Designing a minibinder against a MobA-like NTP transferase domain

An arginine on one of the target's strands marks this site, offering a positive charge, hydrogen bond donors and a long stem to lie against. Nearby are a tyrosine, an exposed loop leucine and a loop rich in serine and threonine. The target is a MobA-like NTP transferase domain-containing protein, and the binder is a helical minibinder of 87 residues. All structures and binding effects here are computed rather than measured, so they may be mistaken.

Target sequence: MKAIILAAGLGSRLGSLGKNTPKGMITVFGKTLLERQIEIFQNCGINDITIVTGHNSNSINFPNVNYIKNNNYATTNMNESLFCAREKFDDSILISYSDIIYEQKIIEQLLQSKFDFSIGIRLNWKESYENRLQHPLSEAENVIIENQKIIYLRKNLLTCTQDQKIGEFLGLMKLTKKGSNELLNKYLELKQNHTKTFHSSESLEKAYLTDMLQEMIDSGSTLNPVILNHLWFEIDTTEDLKRAEKSLKI

Starting binder: SLIEAMELFLQHATFLQHARQRLQEKIEEFRKNPSEDSRRRVRNAMRPFRLSQRDFEVQLDDLEDALDGDGGDDGDDDGRRRRRRRR

Predicted starting complex, target first:
């Protein structure tokens, strides 16, 4: 199994703490978010770790990690960053956002899933937004779940039927070798043939991972939610940092 | 707040526009090459369109409430669950 961490984003919303710093280099109790993820992955037996970098990539320099730069980080989004590491899609893959912090049990639970597309989600996601004044619900990446399958993904989902639930995508997913090959093959086809809008995004180049995952659903792939209930935080604002420090105490 | 309601409205208006465009594209693909696969792709595009239409109507109602000064409790509750009050 290989791991890919998406670290090409800008840290502009963290005030003086995160100004022009890659979000993954923000520290909690003396360790960066990236360092914490690398340690968790290694503890789980994942040693082939790749970080996809963008802005200020020279500030990221951990030992025993592969680096791939998205040279188009200023004009592209998470999906393009993921496929900068397309050479790693020859195995099962763990994919993680860089601006999140979580307990090791989150990864242990995700790794127990045997589905080709295992998507880390939580169902009680609204509670985490009640006190996030600087990170509105419009930024939440949501999923609709029906019959133990994800049927739709988009930011800020508001409604569902009685047989459906709305959850939040946690920026964590695991693919089998078969799943990683399916995802890569679809992306390569899209790069050759796709024009105009791409699901919720104005273009393929601007797509979120949720847009790419929606494309896989539309193509006939099954996406399975993995309900993750252990501590997990997204670090985007100074409020988020304070909340994580209060809860994690590590 | 009024600005947040406007931003959410614009976000959902964009979602609806994209869902309509994809549905139109899949209908055109079916017209050119009718098949079980192209029919399935039209049906798959209909679900996002129906969902985006419902969510858009929720956000339109929320924007109207914010403009009318409904003064709603925008503190503790998720505003997207608030029902629009009639005048």
């Amino acid at each position: 199994m290989k791991a890919i961490i998406l670290a090409a984003g800008l840290g502009s919303r963290l005030g003086s703490l995160g100004k022009n710093t890659p979000k993954g280099m923000i520290t909690v109790f003396g360790k960066t978010l990236l360092e914490r993820q690398i340690e968790i992955f290694q503890n789980c037996g994942i040693n082939d770790i790749t970080i996809v970098t963008g802005h200020n990539s020279n500030s990221i320099n951990f030992p025993n990690v592969n680096y791939i730069k998205n040279n188009n980080y200023a004009t592209t989004n998470m999906n393009e960053s993921l496929f900068c590491a397309r050479e790693k899609f020859d195995d099962s893959i763990l994919i993680s956002y860089s601006d999140i912090i979580y307990e090791q049990k989150i990864i242990e639970q995700l790794l127990q899933s045997k589905f080709d597309f295992s998507i880390g989600i939580r169902l009680n996601w609204k509670e985490s937004y009640e006190n996030r004044l600087q990170h509105p619900l419009s930024e939440a990446e949501n999923v609709i779940i029906e019959n133990q399958k994800i049927i739709y993904l988009r930011k800020n989902l508001l409604t569902c039927t009685q047989d459906q639930k709305i959850g939040e995508f946690l920026g964590l997913m695991k693919l089998t070798k078969k799943g990683s090959n399916e995802l890569l093959n679809k992306y390569l086809e899209l790069k050759q043939n796709h024009t105009k809008t791409f699901h919720s995004s104005e273009s393929l180049e601007k797509a979120y991972l949720t847009d790419m995952l929606q494309e896989m659903i539309d193509s006939g792939s099954t996406l399975n939610p993995v309900i993750l209930n252990h501590l997990w935080f997204e670090i985007d604002t100074t409020e988020d940092l304070k909340r994580a420090e209060k809860s994690l105490k590590i | 707040s009024l600005i947040e309601a406007m931003e959410l409205f614009l976000q959902h208006a964009t979602f609806l526009q994209h869902a309509r465009q994809r549905l139109q594209e899949k209908i055109e693909e079916f017209r050119k090459n009718p098949s079980e696969d192209s029919r399935r792709r039209v049906r798959n595009a209909m679900r996002p369109f129906r969902l985006s239409q419902r969510d858009f109507e929720v956000q339109l109602d929320d924007l109207e409430d914010a403009l009318d000064g409904d003064g709603g409790d925008d503190g503790d509750d998720d505003g997207r669950r608030r029902r629009r009050r009639r005048r």

In the starting model, the binder's first helix runs past the target's R154 and the loop from T197 to S201. Its second helix reaches from the target's D218 across Y152 to L158 and T159. Each mutant is made from the best design so far, the incumbent, and compared with it. Mutations always refer to the binder.

1. H18F changes a first-helix histidine that rests against the target's T197 and S201 and hydrogen bonds to the backbone of S200. The prediction is an improvement on the incumbent. The binder shifts its position, and the phenylalanine lies along the target's T197, S200, S201 and E202. It cannot keep the hydrogen bond, so broader coverage by a larger, less polar ring probably outweighs that loss. Even a polar loop has carbon surfaces to cover. H18F is carried forward.

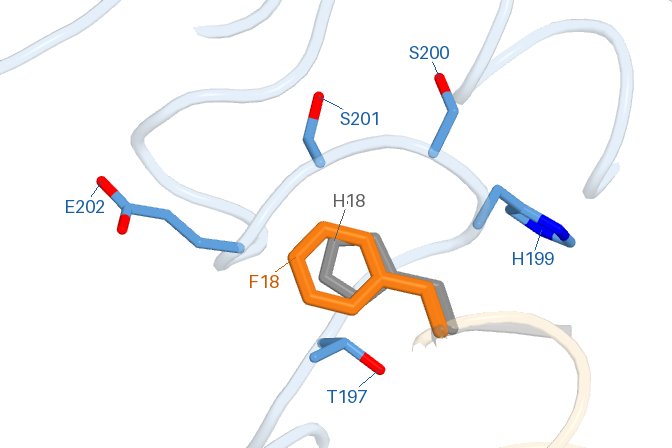
H18F beside the target's T197 and H199 to E202, with the old side chain gray, the new one orange and target residues blue. The close-ups each come from a single predicted structure, whose polar contacts are dashed; the description keeps to bonds found in a majority of the models.

2. D55I replaces an aspartate on the second helix. It forms a salt bridge with the target's R154, hydrogen bonds to T159 and to the backbone of L158 and T159, and leans on L158. With this mutation, the complex is expected to form far less readily. Isoleucine touches the target's L157 and L158 but makes none of those polar bonds. The binder's H12 gains a hydrogen bond to R154, while H12 and V58 both lose touch with L158. A carboxylate can pair with arginine and accept bonds from a loop at the same time, and hydrocarbon contact apparently cannot make up for it. D55 stays.

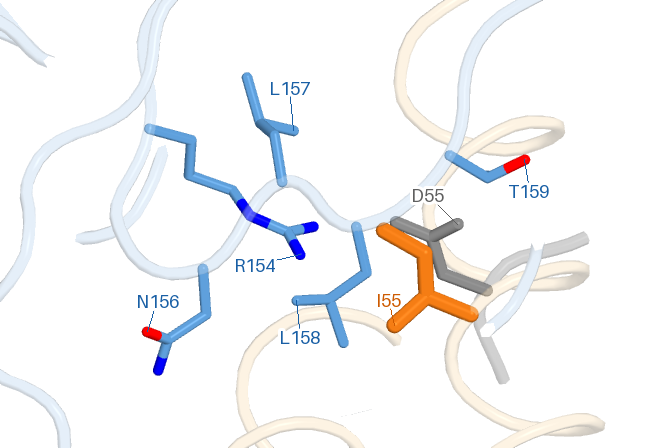
D55I with the target's R154 and loop residues N156 to T159.

3. F15L alters a first-helix phenylalanine that sits against the target's R154 and S200. Against the incumbent, it likely loses on binding by a wide margin. The mutant cannot be placed reliably on the target, so its contacts are unknown. The original geometry suggests a reason: a flat ring can lie against arginine and span the gap to the serine loop, which the shorter, branched leucine may fail to do. F15 stays.

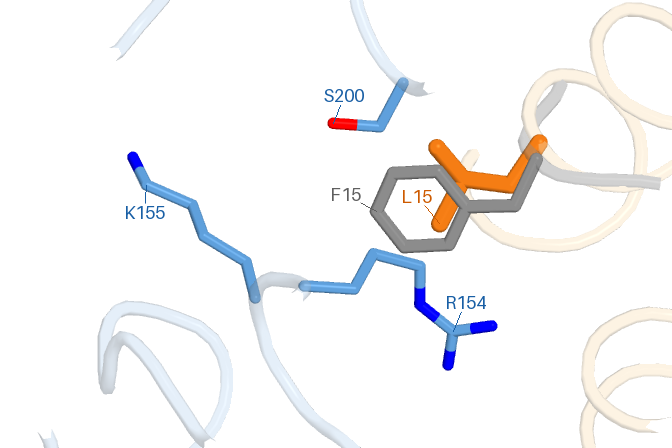
F15L laid onto the earlier design's pose, near the target's R154, K155 and S200.

4. P48Q changes a proline in the second helix that contacts the target's Y152. The variant is predicted to bind the target better. Glutamine keeps the Y152 contact and adds a hydrogen bond to the target's D218. Elsewhere, the binder's R22 gains a bond to the backbone of H199, its N44 loses one to the backbone of D218, and its R41 comes close to the like-charged K186. The gain plausibly comes from an amide long enough to reach the aspartate, and removing proline may also steady the helix. P48Q joins the incumbent.

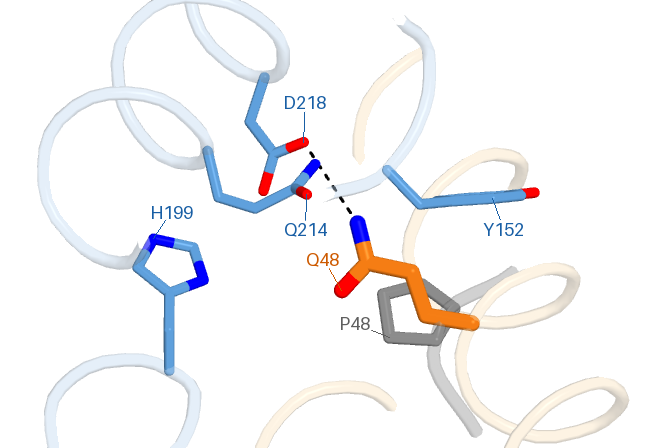
P48Q among the target's Y152, H199, Q214 and D218.

5. G79Q puts a side chain on a third-helix glycine that has no lasting contact with the target. As far as modelled binding goes, the mutation is neutral. The glutamine finds no stable partner either. Glutamine generally suits a helix better than glycine does, but no benefit shows here, and G79 stays.

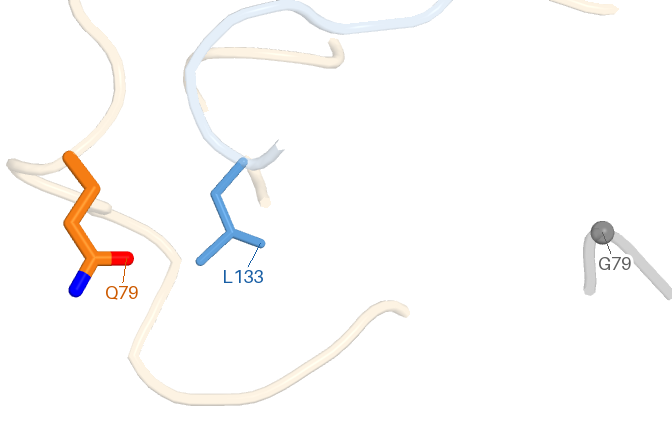
G79Q near the target's L133, with the old binder laid onto the new pose.

6. L51Y replaces a second-helix leucine nestled against the target's I144, Y152 and L157. With it in place, predicted binding is stronger than for the incumbent. Tyrosine keeps I144 and Y152, gives up L157 and hydrogen bonds to the target's Q164. On the binder, F15 now also touches K155, H12 trades its bond to N156 for bonds to R154 and the N156 backbone, and R54 loses its bond to T159. Tyrosine seems to suit a hydrophobic patch with a polar rim, the ring covering the patch while the hydroxyl reaches the edge. L51Y is kept.

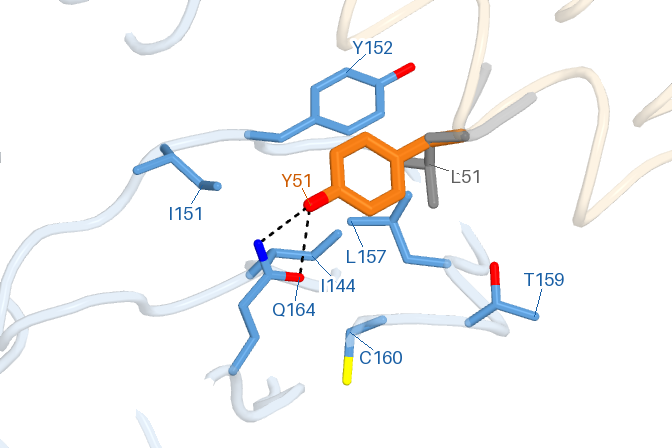
L51Y with the target's I144, Y152, L157, Q164 and their neighbors.

7. F18L revisits the ring that lies along the target's T197, S200, S201 and E202. The calculation shows a regression from the incumbent. Leucine reaches only T197 and S200, and the binder's Q48 loses a contact it had been making with the target's Q214. Taken with the histidine result, this suggests that hydrophobicity alone is not enough and that the breadth of the phenyl ring matters. F18 stays.

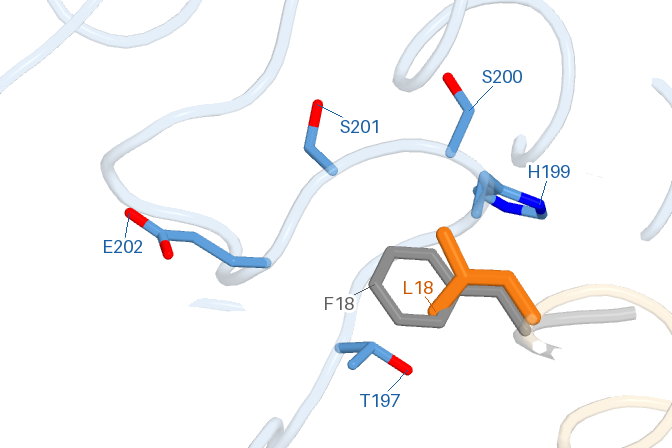
F18L beside the target's T197, S200, S201 and E202.

8. G79Q is tried again, now in a binder carrying Y51, where the glycine still has no regular partner on the target. The complex is expected to form about as readily as before. Glutamine again makes no lasting contact, which fits a position outside the interface. The incumbent is unchanged.

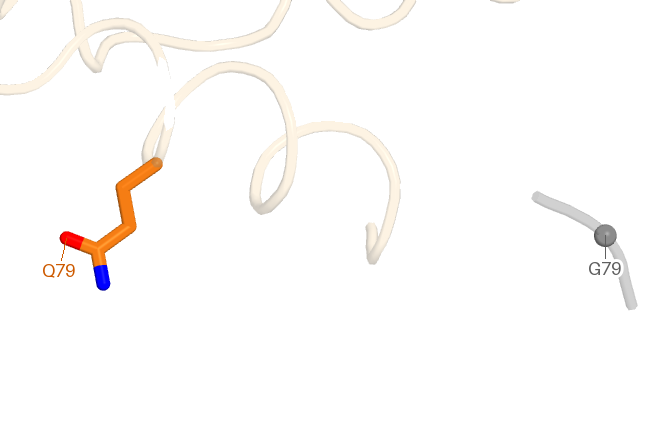
G79Q with the old binder laid onto the new pose and no target residue close enough to draw.

9. H12Q/V42A/R83L changes a residue in each helix. H12 hydrogen bonds to the target's R154 and the N156 backbone and rests on N156 and L158, while V42 and R83 make no persistent contact. Against the incumbent, this mutant likely wins on binding. Q12 preserves the hydrogen bonds without the packing, and A42 and L83 remain away from the target. The binder's Q11 gains contact with S138 and its S52 bonds to Y152, while its Q59 leaves L158. A flexible amide might let neighboring residues settle better, but the contacts do not clearly explain the gain, and no single mutation can take the credit. All three are carried forward.

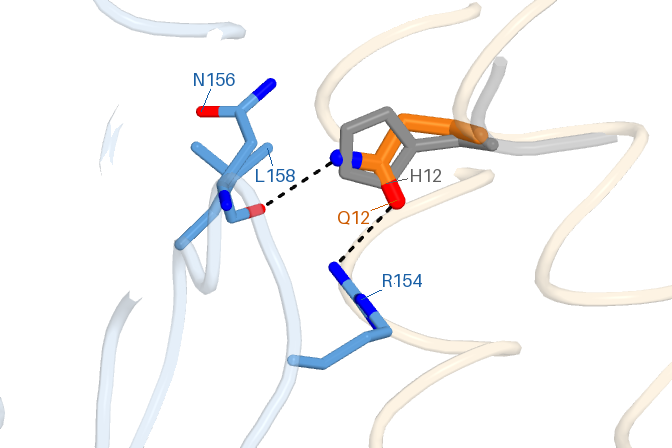
H12Q with the target's R154, N156 and L158.

10. R47Q shortens a second-helix arginine that leans on the target's I151. The variant is predicted to bind about as well as the incumbent. Glutamine only grazes I151, and the binder's Q48 loses contact with Q214. Neither contact seems to contribute much, nor does the positive charge. R47 stays.

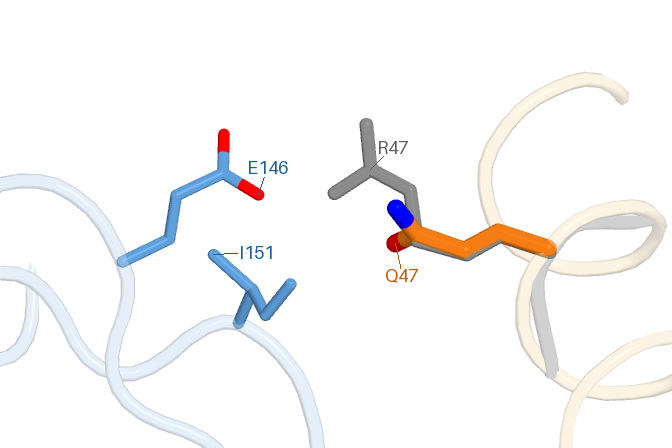
R47Q near the target's E146 and I151.

11. R22I replaces a first-helix arginine that lies against the target's H199 and hydrogen bonds to its backbone. For computed binding, the mutation is neutral. Isoleucine still touches H199 but cannot form the bond, while the binder's Q21 gains one to the target's T197. The new bond may offset the old, or an exposed bond at this edge may simply be worth little. R22 stays.

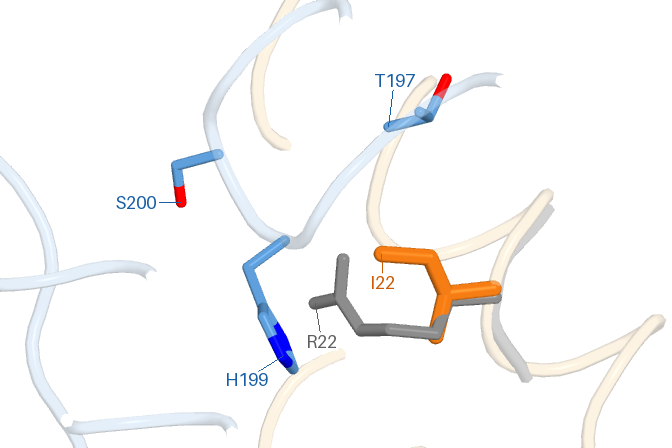
R22I beside the target's T197, H199 and S200.

12. Q11N/F18L/D55A shortens three side chains. Q11 touches the target's S138 and hydrogen bonds to its backbone and to N156. F18 covers the T197 to E202 loop, and D55 ties R154 to L158 and T159. With these mutations in place, modelled binding is much weaker than for the incumbent. N11 scarcely reaches S138, L18 keeps only T197 and S200, and A55 just brushes R154 and L158. The binder's S52 also loses its bond to Y152. F18L and a different replacement of D55 each lowered predicted binding alone, so these two positions could account for the drop, leaving the effect of Q11N unknown. None is kept.

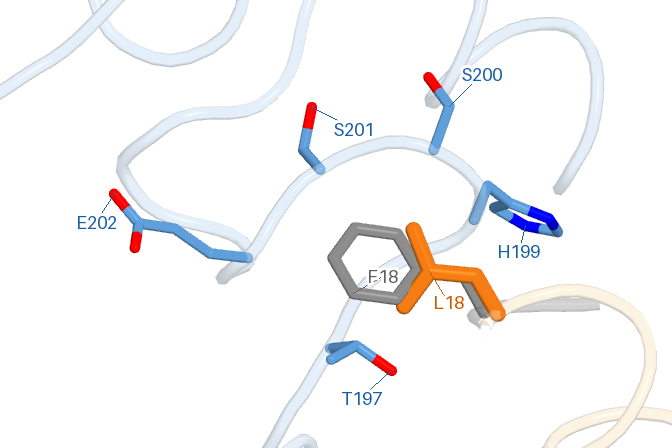
The F18L mutation of this mutant, with the target's T197 and H199 to E202.

13. R54V changes a second-helix arginine that by now only skims the target's T159. The prediction is no change from the incumbent. Valine settles against T159, but this small contact brings no evident gain. The position appears peripheral, accepting either a long charged side chain or a short hydrophobic one. R54 stays.

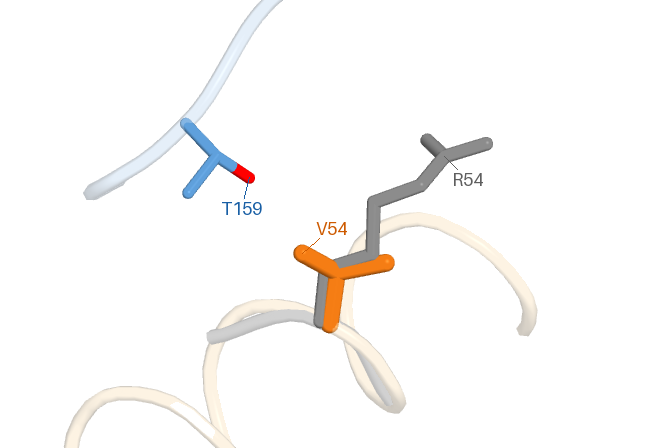
R54V next to the target's T159.

14. Q21W/Y51R/S52H alters both contacting helices. Q21 is at the fringe of the target's T197, Y51 rests on I144 and Y152 and bonds to Q164, and S52 hydrogen bonds to Y152 and R154. The complex is expected to form far less readily, and no dependable bound arrangement emerges. Arginine may put a charge on the hydrophobic patch, close to the target's own R154, and histidine may crowd a space that fits serine. These are guesses, and the bulky tryptophan could also contribute. The incumbent stands.

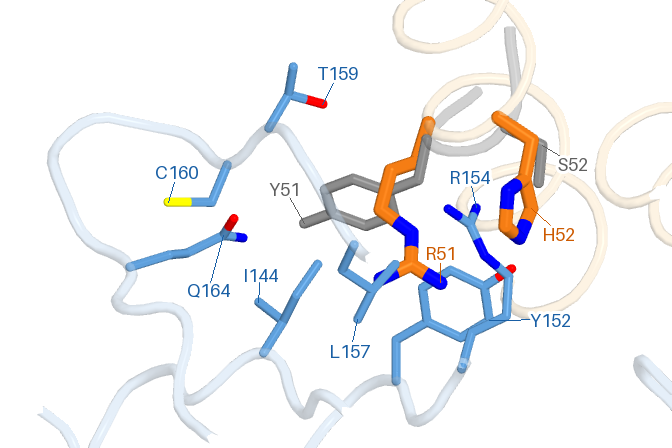
Y51R and S52H laid onto the earlier design's pose, near the target's I144, Y152, R154 and Q164.

15. R47T returns to the arginine resting on the target's I151. Against the incumbent, it likely ties on binding. Threonine has no regular contact with the target at all. Since glutamine also made little difference here, the I151 contact looks dispensable. R47 stays.

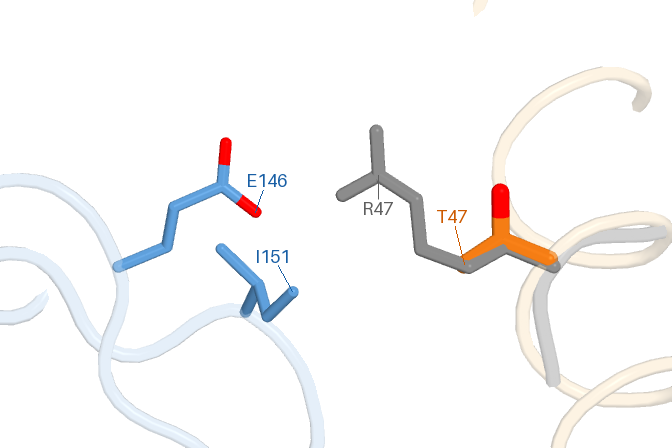
R47T near the target's E146 and I151.

16. V58I enlarges a second-helix valine that touches the target's L158. The variant is predicted to bind about as well as the incumbent. Isoleucine keeps that contact, and the binder's Q59 regains its own with L158. Valine probably already covers what this position can usefully reach of the leucine. V58 stays.

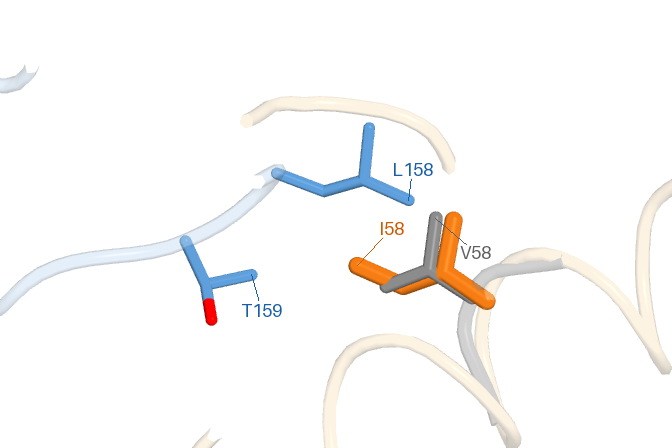
V58I with the target's L158 and T159.

The best design overall is mutant 9, which carries H12Q/H18F/V42A/P48Q/L51Y/R83L relative to the start. Its predicted binding is far better than the starting design's, and its interface is modelled with confidence.

Final binder: SLIEAMELFLQQATFLQFARQRLQEKIEEFRKNPSEDSRRRARNAMRQFRYSQRDFEVQLDDLEDALDGDGGDDGDDDGRRRLRRRR

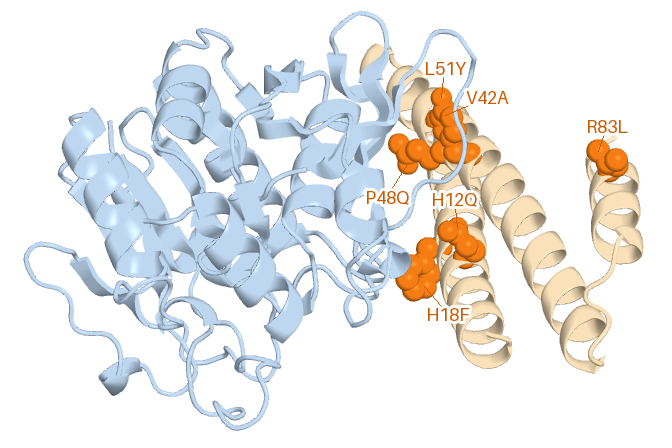
The final complex, with the target pale blue, the binder pale orange and side chains that differ from the start shown as orange spheres.

The predictions favor a binder built around the target's R154. Binder position 55 wants an aspartate that pairs with this arginine and bonds to the L158 and T159 loop, and position 15 wants a phenylalanine lying against it. Q12 and S52 also hydrogen bond to R154, although neither was tested alone. Around this center, the models prefer phenylalanine at 18 to cover the T197 to E202 loop, glutamine at 48 to reach from Y152 to D218, and tyrosine at 51 to cover I144 and Y152 while bonding to Q164.

Binder positions 22, 47, 54, 58 and 79 tolerate the substitutions tried, with no predicted gain. The changes to avoid are replacing the carboxylate at 55 with hydrocarbon, reducing the ring at 15 or 18 to leucine and, less certainly, introducing positive charge or bulk at 51 and 52.